Side-chain recognition of a Haloferax protein by a minibinder

The target was the DUF7344 domain-containing protein from Haloferax.

Target sequence: MAREMGGQETDAGGVFEALANPAQRELLFALADANPVDDETLDPAELLTSDGEVDIPERTQIGLYHVHLPKLDEFGFIRWDRENGQICTGDGWNDVAPVLDVIRENEERFPEGVL

Starting binder sequence: SEVDPIKVIELYKDVLKEEDEVTFYFPDITEEEVEELVREARKLNIEVEYGLKEKGGKRYVRLTVRKKEQ

Backbone model:
């Protein structure tokens, strides 16, 4: 029974932590859809505000720049260029991308509102 | 855009009722501002831990806040 979850200590622990938050999932999915190659960049605020935006609370904007983007960048899943305000896939993208694919391919098996 | 870290803590205090902790990242916060943030968090009965971090030559503060229950 000696298995260690490689993902619980570095990569997998970060993957699940990144995916536990809805805003972080939305950012990662949007990046996967819009940037299949490493060198394309996206505006993260545009990704969150373009789809059915209601007045986004200041808390949501603060969360993006002070909780979510820095965390995803620190894990290595994205690279965040703060000077230009853009993100792209990071060096660790391949640790999270397959999990995103599994989730996307099984979307109908999730309760409404979970994703 | 920069926001007042104390306002961030106050704003998130009400939302954190379901979570035990939240980690914030403040790239432009000064040591003086961190000390003020800690003092204000103590008044709100919020536990704060922080560390200085560096990535890509840019310094930032990683600050974790926890709700104290009892």

All structures and outcomes described here were computed, and none has been confirmed by experiment.

For the binder carrying S1->T, Y25->A and R62->Y, association was predicted to be disfavored relative to the parent sequence, meaning the best design so far. No reliable binding mode emerged. In the parent, Y25 on the binder's first strand had hydrogen-bonded through its backbone to target H66, lain against target P70 and K71, and hydrogen-bonded to target E74. Binder R62, on the third strand, had formed a salt bridge with the same glutamate. Losing both ring and charge plausibly undid this patch, although the mutations were not separated.

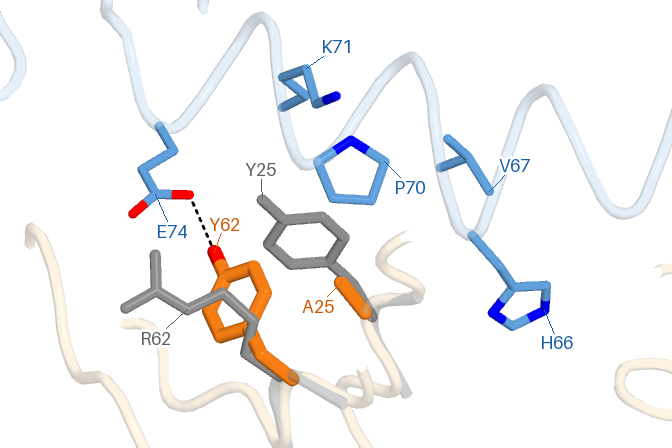
Y25->A and R62->Y near target H66, P70, K71 and E74, with old side chains in gray, new ones in orange and target residues in blue. The close-ups each come from a single predicted structure, whose polar contacts are dashed; a bond that most other predictions lack is treated as absent in the text.

The prediction for V3->F, Y12->A and V15->E was a neutral change. Binder positions 3, in the N-terminal loop, and 12, in the first helix, lost their hold on target I62, while E15 traded packing against target R59 for a hydrogen bond to target N21. The binder shifted, bringing its K7, L11 and D14 against target E58, I62 and R59, respectively, which may have compensated. The parent was kept.

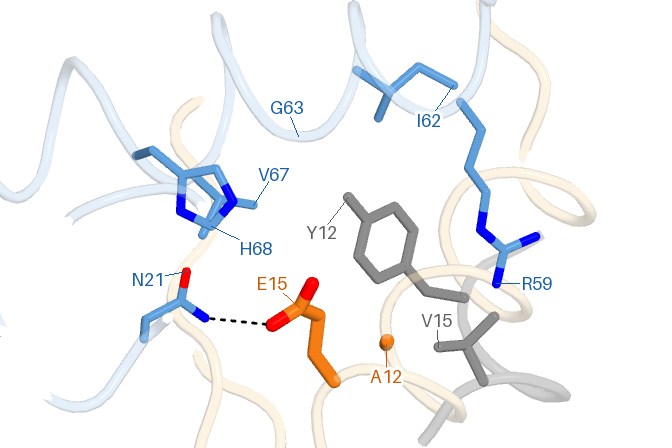
Y12->A and V15->E near target N21, R59, I62 and G63.

Relative to the parent sequence, F26->A, D28->G and K58->A seemed in the model to disfavor complex formation strongly. The binder had no dependable placement. Its first-strand F26 had rested against target H66, whereas loop residue D28 and third-strand K58 had only grazed target R82 and E83. Removal of the aromatic ring was the likeliest cause, though glycine could also have loosened the loop.

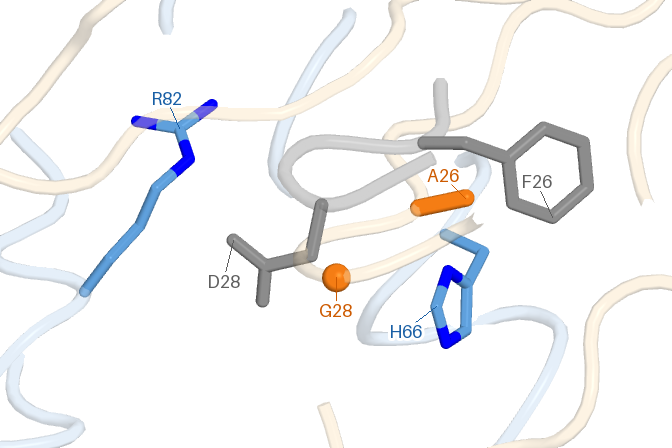
F26->A and D28->G near target H66 and R82.

With V3->F, L11->Y and K53->R, predicted association was favored, and this variant became the parent sequence. In the binder's first helix, L11 had touched target E58, but Y11 spread across target R59, I62 and G63. Glycine leaves an opening on a helix surface that a flat ring can cover. Binder K7 also gained target E58, while V8 drew back from target I62. Neither F3 nor second-strand R53 made a lasting contact, so the tyrosine was the probable, though unproven, source of the gain.

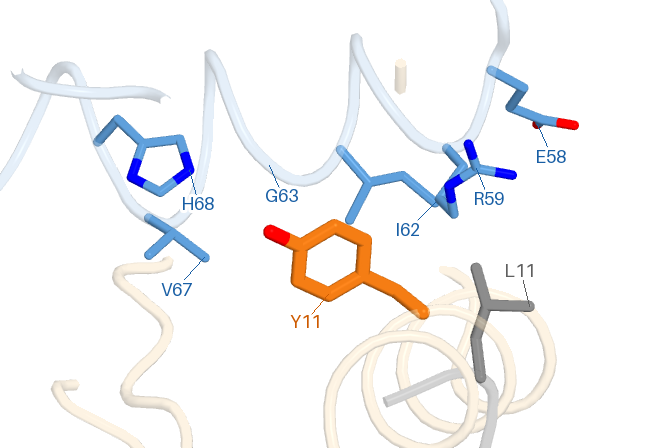
L11->Y near target E58, R59, I62, G63 and V67.

E19->K was a computed improvement and was carried forward. This binder loop position only brushed target N21 with either side chain, and the one new proximity, between binder D4 and target E58, paired like charges. The contacts did not explain the gain, although a less negative binder might suit this acidic target.

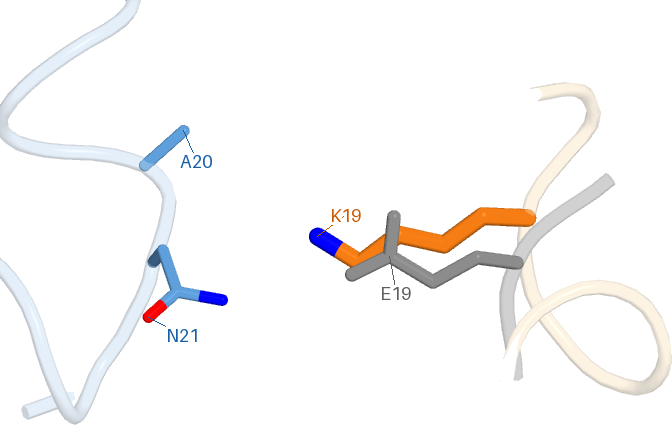
E19->K near target A20 and N21.

Against the new parent, V8->I, Y11->F and Y25->F appeared to disfavor the modelled complex. In the binder's first helix, I8 reached target I62 more fully, and F11 covered the same residues as the tyrosine, including target V67. F25 retained the backbone bonds and ring packing but lacked the hydroxyl that had bonded to target E74, the most visible loss in this variant.

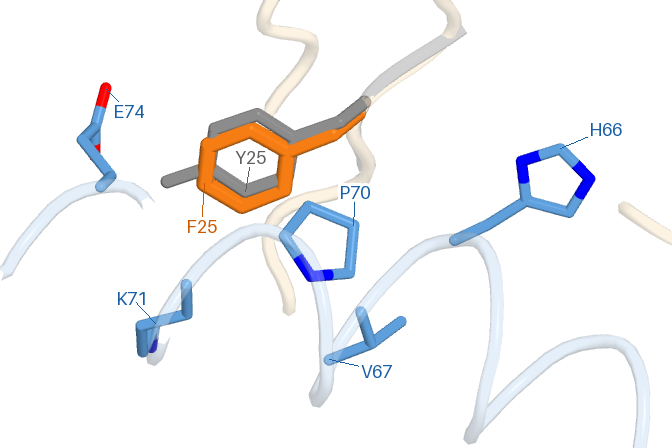
Y25->F near target H66, P70, K71 and E74.

For the variant carrying D14->E, G51->A and K58->E, predicted association was heavily disfavored. No well-defined complex was obtained. Binder D14, in the first helix, had formed a salt bridge with target R59, and a longer side chain may have fitted that pairing poorly. Binder position 58 lay near target E83, where an acid could be repelled, and second-strand G51 had made no persistent contact. Blame could not be assigned among them.

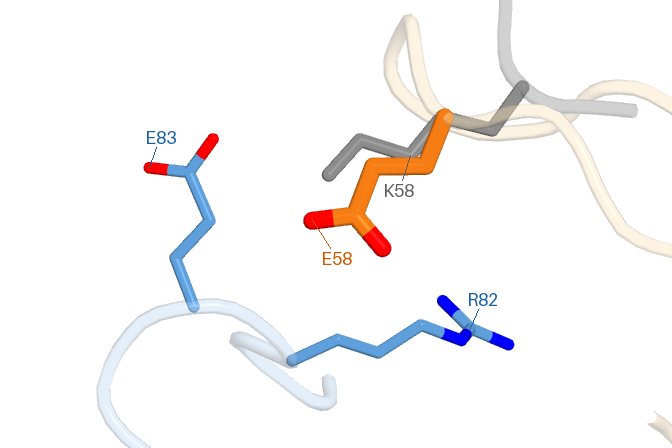
K58->E near target R82 and E83.

K7->R, Y25->F and K58->R amounted to a predicted setback. Binder R7 preserved the first helix's salt bridge with target E58, and binder R58 added one with target E83, but F25 again lacked the hydrogen bond to target E74. Two weaker variants now shared Y25->F, suggesting that the hydroxyl mattered, although neither isolated it.

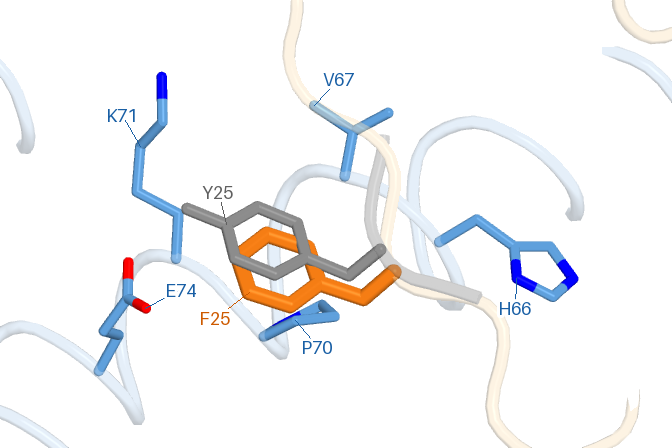
Y25->F near target H66, V67, P70 and E74.

Relative to the parent sequence, E2->N, D4->E and P27->W were predicted to favor complex formation, and all were retained. In the loop after the binder's first strand, P27 had touched only target R82, whereas W27 lay against target P70, W80 and R82. A broad indole suits such a surface of rings and a flat guanidinium group, and probably supplied the gain. Near the binder's N-terminus, N2 stayed clear of the target and E4 remained beside the like-charged target E58. Binder K58 gained a salt bridge with target E83 and D14 settled against target R59, while binder K55 and Y60 lost contacts with target E74.

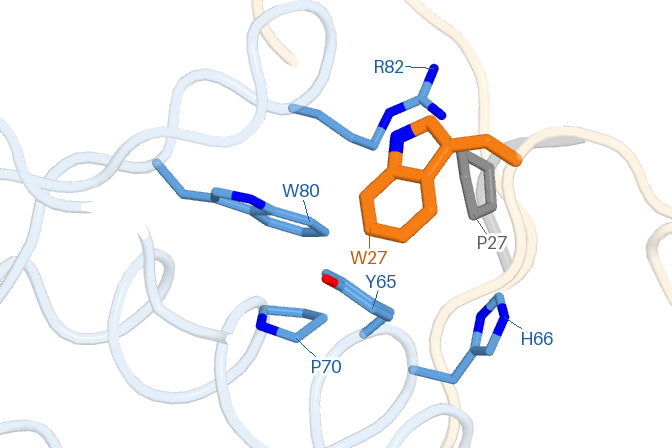
P27->W near target P70, W80 and R82.

With S1->P, V15->E and E40->V, modelled association was greatly disfavored. The binder's N-terminus moved onto the target, with P1 against target Y65 and F3 against target E58, Q61 and I62. Meanwhile binder K7 lost its packing on target E58, and Y11 left target G63. E15 scarcely reached target R59, and second-helix V40 made no contact. The new terminal contacts may have come at the expense of the first helix's seating.

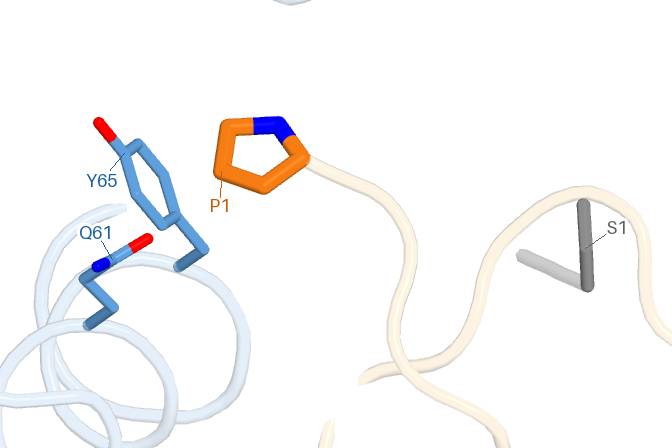
S1->P near target Q61 and Y65, with the old binder laid onto the new pose.

R62->E was a setback in the prediction. On the binder's third strand, a salt bridge with target E74 gave way to two neighboring carboxylates. As a lone mutation, it gave direct evidence that this position preferred a positive charge to a negative one, presumably because repulsion replaced attraction.

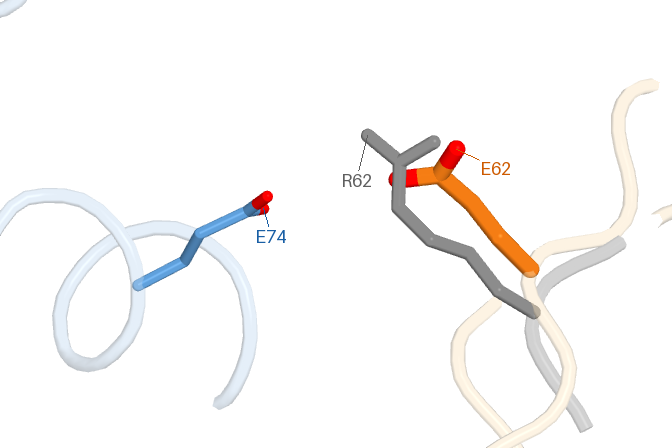
R62->E near target E74.

Compared with the parent sequence, K7->V seemed to leave computed complex formation unaffected. The binder's first helix gave up a salt bridge with target E58, but valine still touched that residue and also reached target I62, as did binder F24. Nonpolar contact apparently made up for the ion pair. The parent, with its lysine, was kept.

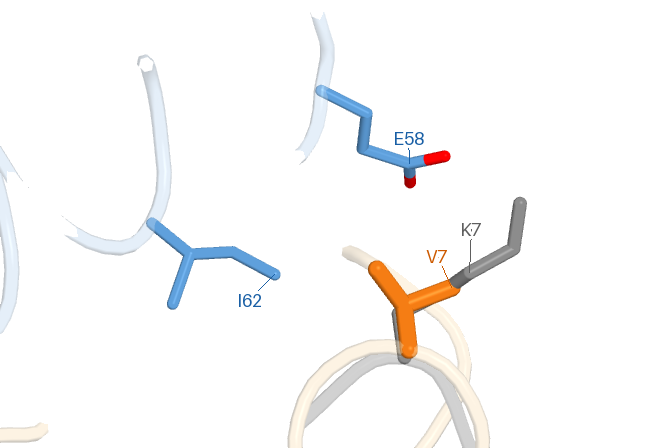
K7->V near target E58 and I62.

For the binder carrying V22->Y, F24->M and Y25->W, predicted association was much less favorable than for the parent. All three first-strand residues touched target V67, M24 added target H66, and the backbone hydrogen bonds survived. W25, however, made no hydrogen bond to target E74. That loss echoed the phenylalanine variants, but the larger penalty suggested that the reshaped strand also fitted less well.

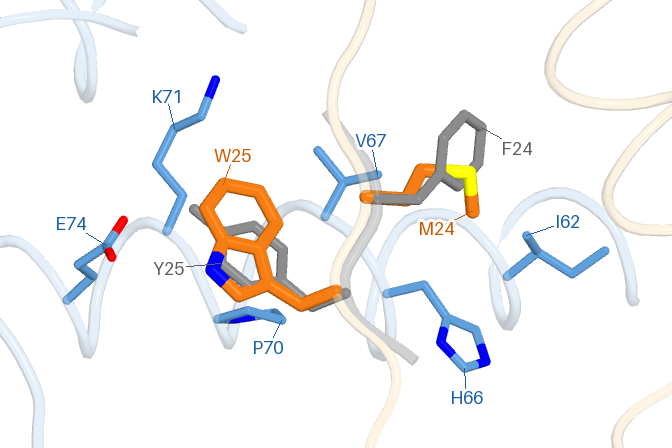
Y25->W and F24->M near target H66, V67, P70 and E74.

E32->R was computed to be neutral and was not adopted. Neither side chain at this site in the binder's second helix engaged the target. Making the binder more positive was therefore not sufficient in itself for a gain.

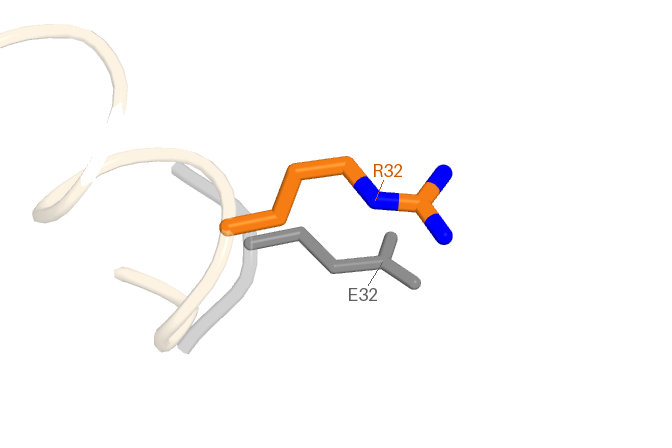
E32->R, with no target residue close enough to be drawn.

Relative to the parent sequence, S1->P alone appeared to disfavor the predicted complex sharply. Neither residue at the binder's N-terminus held a contact, though binder D14 lost its packing against target R59 and E4 moved away from target E58. These small changes did not account for so large an effect. The result did show that proline could have sufficed for the earlier decline with V15->E and E40->V.

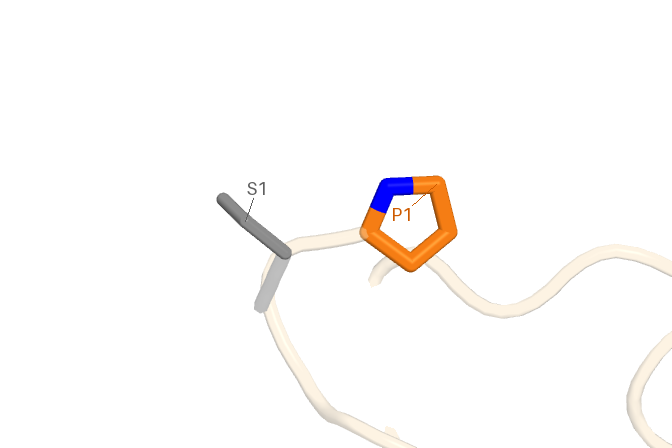
S1->P, with the old binder laid onto the new pose and no target residue close enough to be drawn.

With F26->V, W27->F and R53->K, association was predicted to be strongly disfavored. Binder V26 hardly reached target H66, although its neighbors F24 and Y25 moved against that histidine. F27 met the same target residues as tryptophan, P70, W80 and R82, with a smaller ring, and K53 lost a faint contact with target E74. Both variants that shrank F26 had fared very poorly, consistent with a need for bulk there, but each carried other mutations.

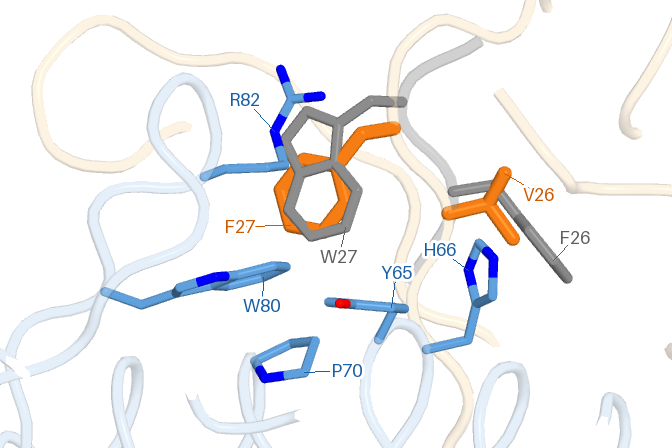
W27->F and F26->V near target H66, P70, W80 and R82.

The best design overall carried E2->N, V3->F, D4->E, L11->Y, E19->K, P27->W and K53->R. Its interface was modelled with confidence, and it was predicted to bind far better than the starting design.

Final binder sequence: SNFEPIKVIEYYKDVLKEKDEVTFYFWDITEEEVEELVREARKLNIEVEYGLREKGGKRYVRLTVRKKEQ

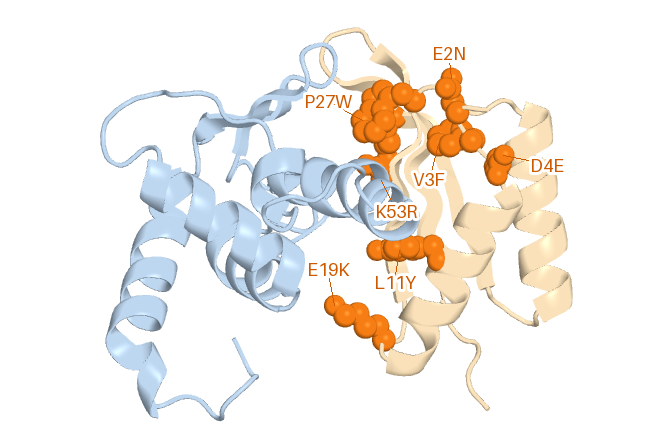
The final complex, with the target in pale blue, the binder in pale orange and side chains that differ from the start as orange spheres.

Taken together, the predictions favored a binder whose first strand formed backbone hydrogen bonds with target H66 and was surrounded by aromatic side chains. Tyrosine at binder position 25 combined packing against target P70 and K71 with a hydrogen bond to target E74. F26 covered target H66, W27 spanned target P70, W80 and R82, and V22 and F24 met target V67. From the binder's first helix, Y11 covered target R59, I62, G63 and V67.

Complementary charges bordered this core, with binder R62, K55, K58 and D14 facing target E74, D73, E83 and R59, respectively, while binder position 7 accepted lysine or valine. Lysine was preferred to glutamate at binder position 19 for no evident structural reason. In the binder, the predictions argued against an acid at position 62 and proline at position 1 and, on the evidence of combined mutations only, against replacing Y25, shrinking F26 or W27, or removing the positive charge at position 58.